Nanobody mutations against a bacterial DUF1330 domain-containing protein

A glutamate on a loop was the most distinctive residue of this site on the target, a bacterial DUF1330 domain-containing protein: it faced a nanobody loop that carried glutamates of its own. All structures and binding outcomes described here came from computation, not measurement.

Target sequence: MAVFIVSRVDIAEPERMVEYMRAAPATVEAFGGRYVVRTGNIEVIEGTATCDRMVVLEFPTREQALAWYHSELYRPLRDLRWQVAKASILLLDASAVPAS

Starting nanobody: QVQLVESGGGMVQPGGSLRLSCAASGFTVSDDAMAWVRRAPGKGPEWVSTIEEKSGSTYYADSVKGRFTISRDNAKNTLYLQMNSLKPEDTALYYCARLALYREGGRPIAEMYWGQGTQVTVSS

Predicted complex (target, then binder):
Amino acid sequence: MAVFIVSRVDIAEPERMVEYMRAAPATVEAFGGRYVVRTGNIEVIEGTATCDRMVVLEFPTREQALAWYHSELYRPLRDLRWQVAKASILLLDASAVPAS
Amino acid sequence: QVQLVESGGGMVQPGGSLRLSCAASGFTVSDDAMAWVRRAPGKGPEWVSTIEEKSGSTYYADSVKGRFTISRDNAKNTLYLQMNSLKPEDTALYYCARLALYREGGRPIAEMYWGQGTQVTVSS
């Protein structure tokens, strides 16, 4: 059953955020995850909410996603992201989606 | 120069065991996260297991949990995967991977290094 981590990110320090963005994918792959969406091309269709970037990661299980997020491998990059950006991050359990 | 050399693959019957080795050079195996990834015929890569650098904490894909054990021997600079209770579904090319995060000129760099792989075939 797949889960998704959905991040809405507002970037405070663009140059250092680029360093984060280059380094983070290897840590996701180390825990069996992958990038599904990674974009700064965001159009508001309804409402007023927006952000600088959206990221969607897919992991096979909730346990793998949380293991990645809390891992020693990711922690230095998570700390960097906290310094240079403000993020809202949700874990979505796609296994709850009806078949039809 | 970083090198990862896998060995220990082969043909075994279902229920059998194999121990894969990944000899590392150019870095110290305990300084980085290390992983095993496998590629079955006609399929994309599937993550198998990861061991963290400092804590040595281990993680496994659900399909192998309880049957496979990742470990390392720092004196030999070698990563291992002990595979027990092997099933035909475990047939794949198994790769060792190094997951390095370090700084160069103040800039964080994350790199993934791969070996050539070792073939495991489980069939009657």
């Amino acid at each position: 059953m797949a889960v998704f981590i959905v991040s809405r990110v507002d970037i405070a320090e663009p140059e250092r955020m680029v360093e984060y963005m280059r380094a983070a994918p290897a840590t996701v792959e180390a825990f069996g995850g992958r990038y599904v969406v990674r974009t700064g091309n965001i159009e508001v269709i309804e409402g007023t909410a927006t952000c600088d970037r959206m990221v969607v990661l897919e992991f096979p299980t909730r346990e793998q996603a949380l293991a990645w997020y809390h891992s020693e491998l990711y922690r230095p990059l998570r700390d960097l992201r906290w310094q240079v950006a403000k993020a809202s991050i949700l874990l979505l359990d796609a296994s709850a989606v009806p078949a039809s | 120069q970083v090198q990862l050399v896998e060995s220990g693959g082969g043909m075994v019957q279902p229920g059998g065991s194999l121990r894969l080795s990944c000899a590392a050079s150019g870095f110290t195996v305990s300084d980085d996260a290390m992983a095993w990834v496998r590629r079955a015929p006609g399929k994309g890569p599937e993550w198998v297991s990861t061991i963290e650098e400092k804590s040595g904490s281990t993680y496994y894909a659900d399909s192998v949990k309880g049957r496979f054990t990742i470990s390392r021997d720092n004196a030999k600079n070698t990563l291992y995967l002990q595979m027990n209770s092997l099933k035909p579904e475990d047939t794949a090319l198994y790769y060792c991977a190094r997951l390095a995060l370090y700084r160069e000129g103040g800039r964080p760099i994350a790199e993934m290094y791969w070996g050539q792989g070792t073939q495991v075939t489980v069939s009657s």

Numbering runs sequentially along each chain, without an antibody scheme. In the starting model, that glutamate, target Glu72, lay against the binder's CDR2. Binder Trp47, Thr50 and Tyr59 gathered around target Phe31, while CDR3 covered target Leu73 and the neighboring helices. Each mutant was made from and compared with the reference, meaning the best design up to that point.

1. Glu52→His in CDR2 with Leu99→Val in CDR3 was strongly disfavored by the calculation, so the start remained the reference. Binder Glu52 had rested against target Ser71 and Glu72, hydrogen-bonding to the latter's backbone, while binder Leu99 had touched target Ala30 and Leu73. The mutant could not be placed reliably on the target, leaving no new contacts to interpret and no way to divide the blame.

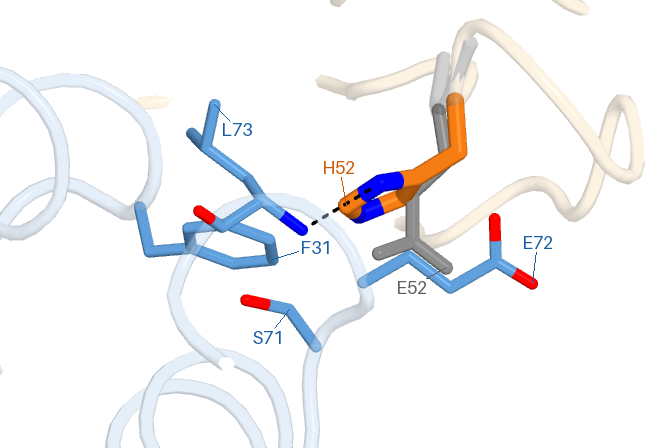
Glu52→His is shown with the old side chain in gray, the new one in orange, and target Phe31, Ser71, Glu72 and Leu73 in blue. Dashes in these pictures mark polar contacts in a single prediction; the discussion ignores those that don't recur across predictions.

2. Leu101→Gln with Ala110→Val, both in CDR3, was predicted to strengthen binding and became the reference. Leu101 had lain against target Leu73, Pro76 and Leu77; glutamine kept only the Leu73 contact but added a hydrogen bond to that residue's backbone. Val110 met target Ala26 and Thr27 where alanine had met Ala23, and binder Leu99 also reached Ala26. Either the hydrogen bond or fuller coverage of the helix could have helped, since the mutations came together.

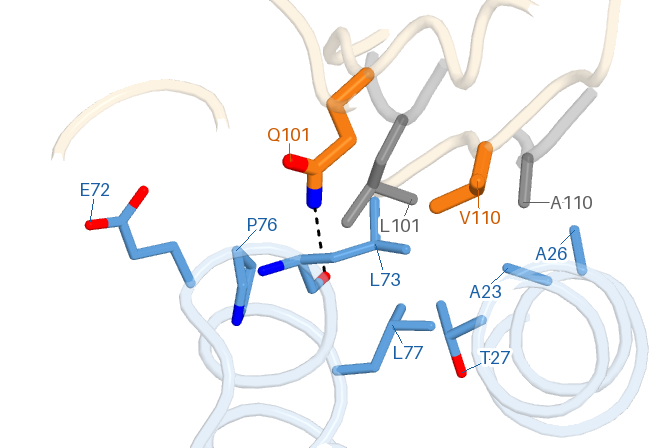
Leu101→Gln and Ala110→Val are shown with target Ala23, Ala26, Thr27, Leu73, Pro76 and Leu77.

3. Pro108→Leu in CDR3 was superior by the score and was carried forward. Proline had contacted target Leu77 and Leu80. Leucine settled against Pro76 and Leu77 instead, and its backbone formed a hydrogen bond with target Glu19. Unlike proline, leucine has a backbone NH to donate, so it may have supplied a polar link while keeping a nonpolar side chain on this hydrophobic patch.

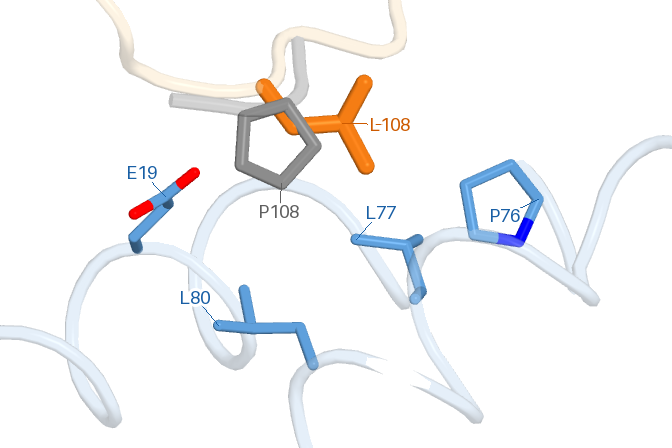
Pro108→Leu is shown with target Glu19, Pro76, Leu77 and Leu80.

4. Gly106→Lys in CDR3 was predicted to diminish binding and was dropped. Both residues only grazed target Glu19, so the added positive charge gained no salt bridge. Elsewhere, binder Gln101 picked up target Pro76 and binder Met112 lost target Glu29. These shifts offered no clear explanation, although the loop may have benefited from glycine's backbone freedom.

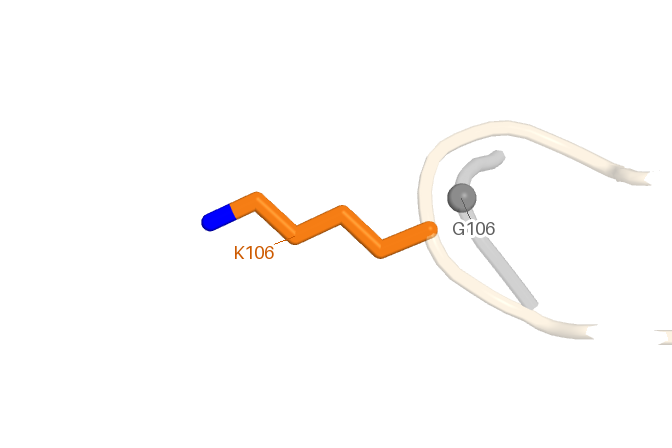
Gly106→Lys is shown with no target residue near enough to be drawn.

5. Glu52→Ser in CDR2 was far inferior by the score and was not kept. In the reference, glutamate touched target Phe31, Ser71 and Glu72 and hydrogen-bonded to the Glu72 backbone. Serine merely touched Glu72, while binder Glu53 lost its packing there and binder Lys54 lost its backbone hydrogen bond. Removing a negative charge beside another can look attractive, but the longer side chain's reach and bonding apparently outweighed any repulsion.

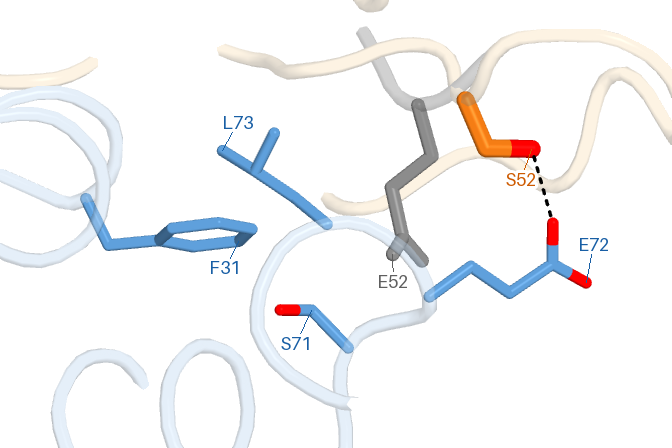
Glu52→Ser is shown with target Phe31, Ser71, Glu72 and Leu73.

6. Leu99→Ile in CDR3 left predicted binding about the same, and the reference stood. Isoleucine retained target Ala30 and Leu73 but no longer reached Ala26. Binder Trp47 and Glu53 lost their packing against target Ala30 and Glu72, respectively, and binder Arg107 came near the like-charged target Arg22. An equally large hydrophobic residue seemed an adequate substitute despite its different branching.

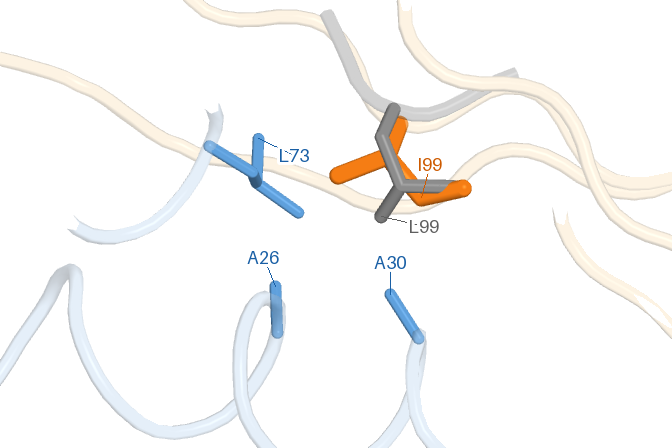
Leu99→Ile is shown with target Ala26, Ala30 and Leu73.

7. Gln101→Tyr in CDR3 was predicted to weaken binding greatly, so glutamine stayed. Tyrosine lay against target Pro76 and Leu77 but gave up the hydrogen bond to the Leu73 backbone. Binder Val110 also lost target Thr27, and binder Met112 shifted from target Glu29 to Ala26. The ring's nonpolar contact probably could not repay the missing bond and the disturbance along the loop.

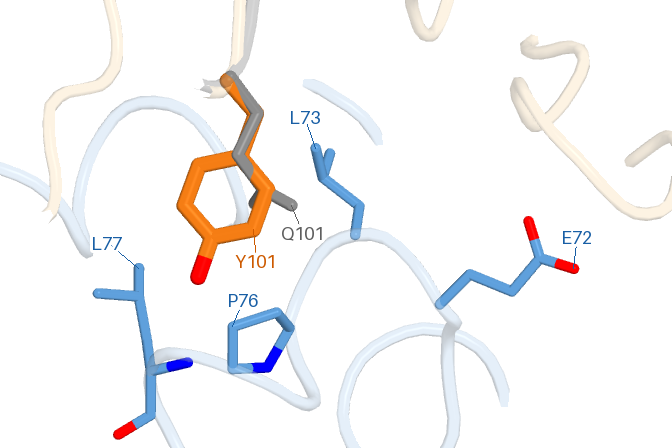
Gln101→Tyr is shown with target Glu72, Leu73, Pro76 and Leu77.

8. Glu53→Asp in CDR2 was neither favored nor disfavored by the calculation and was not adopted. The shorter acid stopped packing against target Glu72, although their negative charges remained close. Meanwhile, binder Glu52 gained a hydrogen bond to the backbone of target Leu73. The changes may have offset each other, or the packing at position 53 may have mattered little.

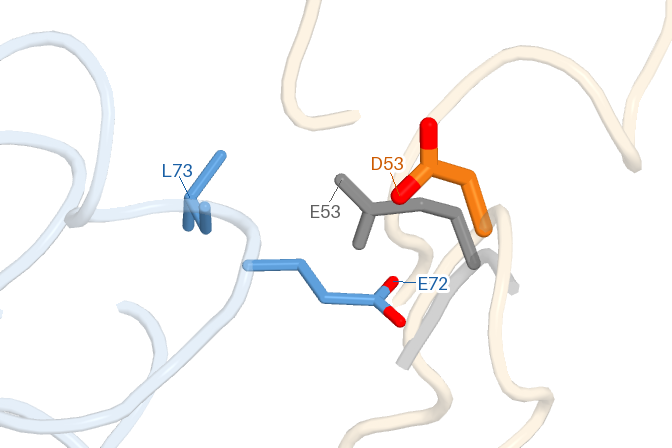
Glu53→Asp is shown with target Glu72 and Leu73.

9. Glu53→Pro in CDR2 with Val110→Gly in CDR3 scored as markedly inferior, and both were discarded. Proline only brushed target Glu72, against which glutamate had packed. Valine had covered target Ala23 and Thr27 in the reference, whereas glycine scarcely reached Ala23. Binder Glu52 again gained a hydrogen bond to the target Leu73 backbone. Lost helix packing or a constrained CDR2 could each have been responsible.

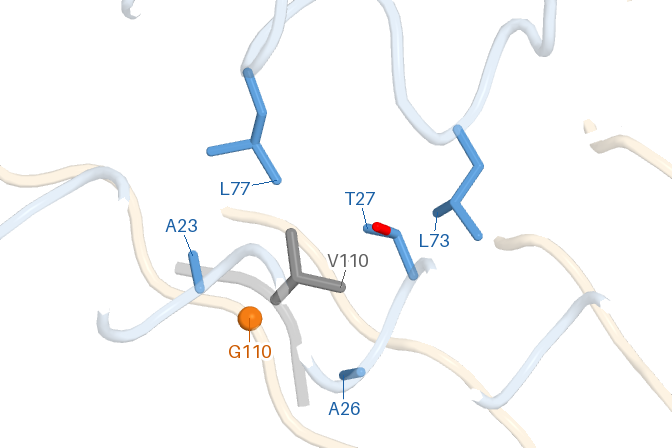
Val110→Gly is shown with target Ala23, Ala26, Thr27, Leu73 and Leu77.

10. Thr50→His with Ser55→Tyr, both in CDR2, was heavily disfavored by the calculation, leaving the reference unchanged. Thr50 had hydrogen-bonded to the backbone of target Ala30 and touched Phe31, while Ser55 had bonded to target Glu72 through both backbone and side chain. No dependable bound arrangement emerged for the mutant. Rings may have been too bulky in place of these small hydroxyl residues, but neither mutation was tested alone.

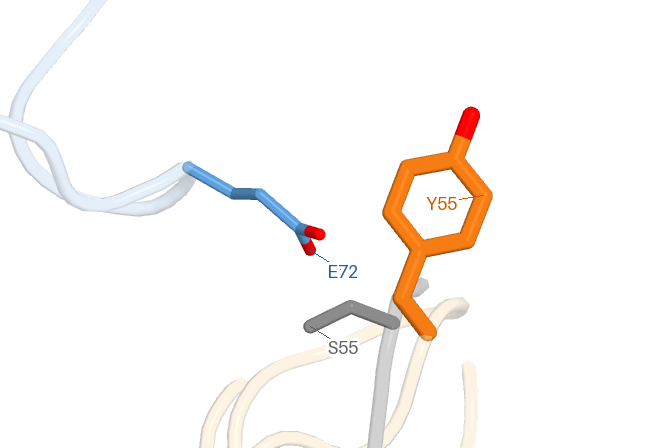
Ser55→Tyr is shown near target Glu72, with the mutant laid onto the reference's pose.

11. Leu108→His in CDR3 was predicted to diminish binding, and leucine was retained. Histidine kept both the backbone hydrogen bond to target Glu19 and the contacts with Pro76 and Leu77. The visible difference lay at binder Gln101, which traded its hydrogen bond to target Leu73 for simple packing. That loss may have mattered, or the more polar ring may have suited the hydrophobic patch less well.

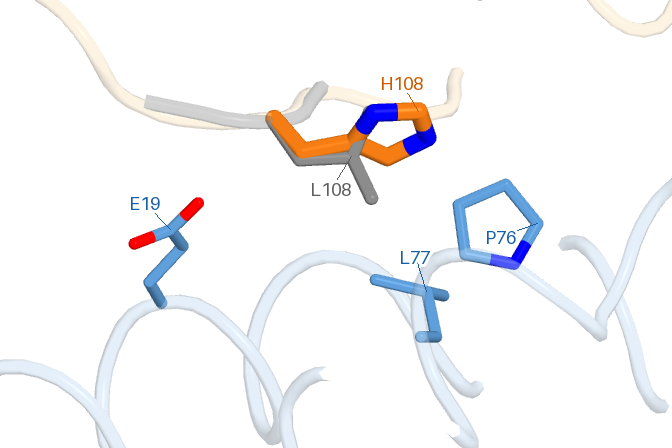
Leu108→His is shown with target Glu19, Pro76 and Leu77.

12. Lys54→Arg in CDR2 with Gln101→Met in CDR3 was inferior by the score and was set aside. Arginine reproduced lysine's packing and backbone hydrogen bond with target Glu72. Methionine spread over target Leu73, Pro76 and Leu77 without glutamine's hydrogen bond, and binder Met112 lost target Glu29. The pattern resembled that of tyrosine at 101 and suggested a preference for the amide, although a cost from arginine could not be excluded.

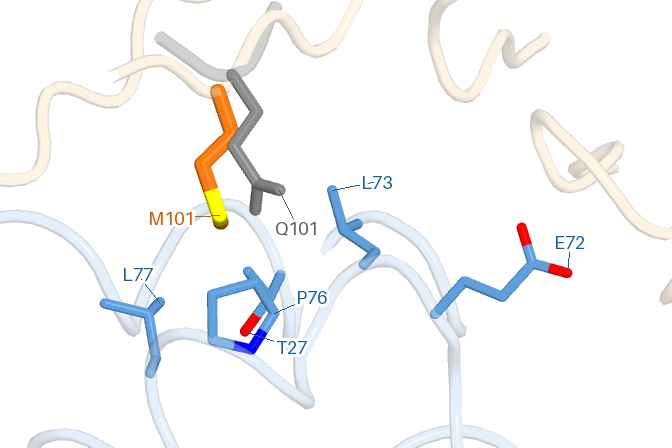
Gln101→Met is shown with target Thr27, Glu72, Leu73, Pro76 and Leu77.

13. Glu52→Pro in CDR2 was predicted to weaken binding sharply and was rejected. Proline barely reached target Phe31 and made none of glutamate's contacts with Ser71 and Glu72. Binder Lys54 and Ser55 both lost their backbone hydrogen bonds to target Glu72, although binder Glu53 gained a bond to the Leu73 backbone. As with serine, the damage spread to neighbors, suggesting that Glu52 helped hold CDR2 against the target loop.

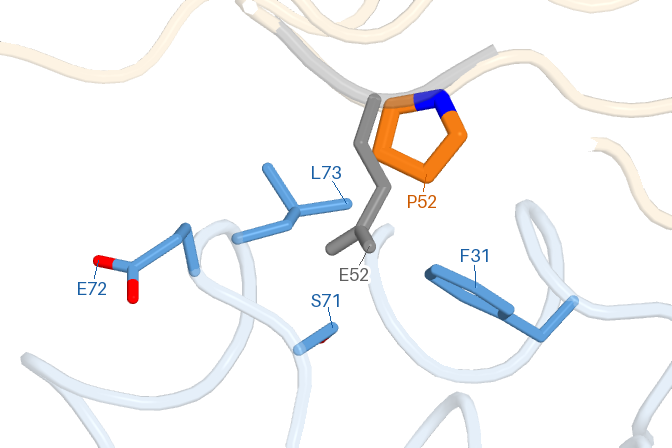
Glu52→Pro is shown with target Phe31, Ser71, Glu72 and Leu73.

14. Leu108→Asn in CDR3 was disfavored by the calculation and went no further. The backbone hydrogen bond to target Glu19 survived, as did contact with Leu77, but asparagine lost Pro76. Binder Gln101 touched that proline instead, and binder Met112 lost target Glu29. Taken with histidine, this implied that the backbone bond alone did not account for leucine's advantage and that a nonpolar side chain counted too.

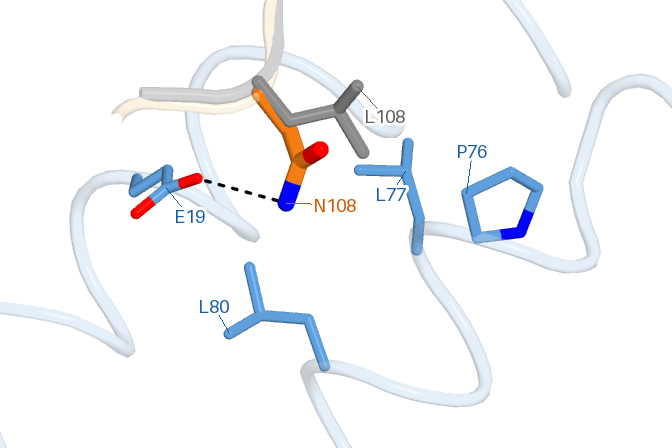
Leu108→Asn is shown with target Glu19, Pro76, Leu77 and Leu80.

15. Leu99→Phe in CDR3 was predicted to boost binding and gave the new reference. Phenylalanine kept leucine's contacts with target Ala26, Ala30 and Leu73 and extended to Glu29. Binder Gln101 gained packing against target Leu73 and Pro76, while binder Trp47 lost its packing against Ala30. The small alanines plausibly left room for a broad ring to cover more of the helix than leucine or isoleucine could.

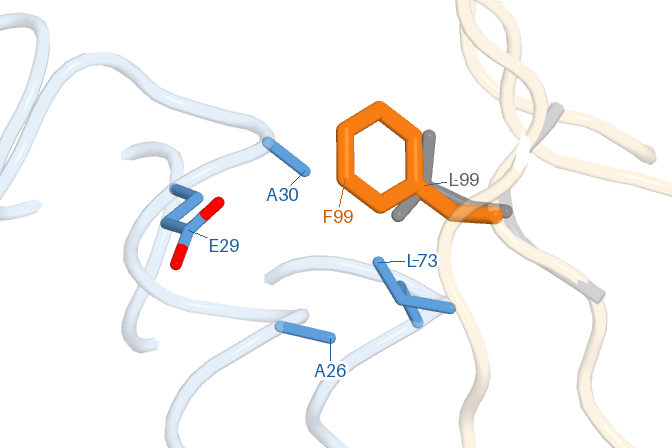
Leu99→Phe is shown with target Ala26, Glu29, Ala30 and Leu73.

16. Ser55→Thr in CDR2 with Arg107→Lys in CDR3 came out inferior by the score, and neither was kept. Lysine rested against target Glu19 just as arginine had. Threonine lost serine's hydrogen bonds to target Glu72 and found no lasting contact, and binder Glu52 also stopped packing against Glu72. The contacts pointed toward position 55, where an extra methyl group may have fitted poorly, but the pair did not isolate it.

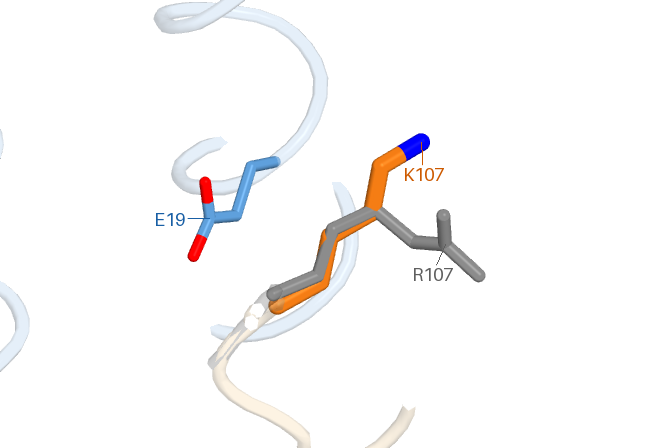
Arg107→Lys is shown with target Glu19.

17. Ser55→Asn alone was predicted to weaken binding, so serine stayed in CDR2. Asparagine likewise lost the hydrogen bonds to target Glu72 and made no consistent contact. Binder Glu52 no longer packed against Glu72, and neither its charge nor that of binder Glu53 remained close to it. Any relief from repulsion apparently failed to make up for serine's compact hydrogen-bonding fit.

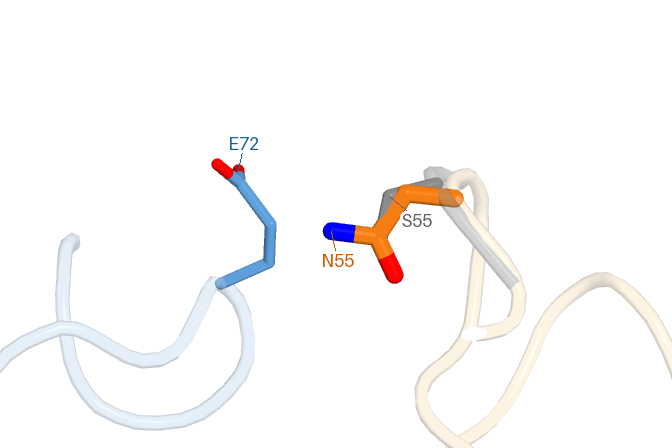
Ser55→Asn is shown with target Glu72.

18. Ala33→Gly in CDR1 with Met112→Tyr in CDR3 was disfavored by the calculation and was not carried forward. Glycine lost alanine's faint contact with target Leu73. Tyrosine packed against and hydrogen-bonded to target Glu29, which methionine had only skimmed. The contacts did not explain the result; added flexibility in CDR1 or the cost of accommodating tyrosine were both possible.

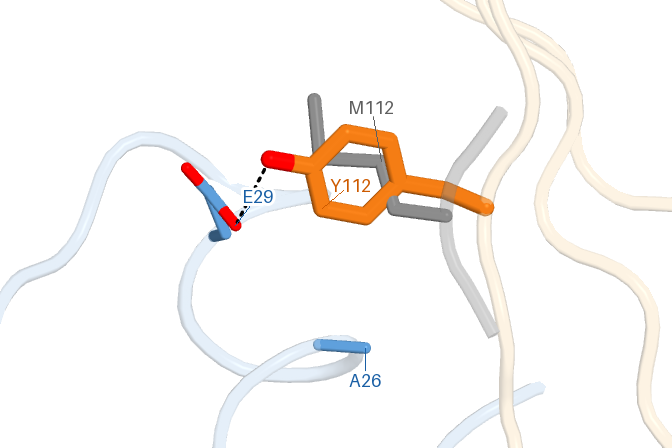
Met112→Tyr is shown with target Ala26 and Glu29.

The best design overall was mutant 15, which carried Leu99→Phe, Leu101→Gln, Pro108→Leu and Ala110→Val, all in CDR3. It was far superior to the start by the score, and its interface was predicted with confidence.

Final nanobody: QVQLVESGGGMVQPGGSLRLSCAASGFTVSDDAMAWVRRAPGKGPEWVSTIEEKSGSTYYADSVKGRFTISRDNAKNTLYLQMNSLKPEDTALYYCARFAQYREGGRLIVEMYWGQGTQVTVSS

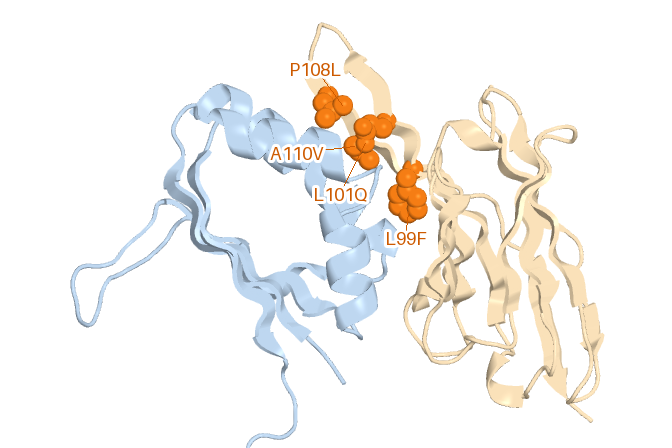
The whole final complex is shown with the target in pale blue, the binder in pale orange, and side chains that differ from the start as orange spheres.

For this target, the predictions favored a polar CDR2 fitted closely around target Glu72. That meant glutamate at binder position 52 despite the like charge, a small serine at 55, and backbone hydrogen bonds from 54 and 55, while 53 accepted either acid. Binder Trp47, Thr50 and Tyr59 surrounded target Phe31, and framework Lys65 formed a salt bridge with target Glu63 in the final model, though none of these was tested individually.

In CDR3, the predictions favored a large hydrophobic residue at 99, with phenylalanine the best tried, over target Ala26, Ala30 and Leu73. They preferred glutamine at 101 for the target Leu73 backbone and leucine at 108 against target Pro76 and Leu77. Valine at 110 covered target Ala23, Ala26 and Thr27, although its support came only from paired mutations. The changes to avoid, by these calculations, were serine or proline at 52, larger residues at 55, polar residues at 108, lysine in place of Gly106, and giving up the hydrogen bond at 101 for more nonpolar contact.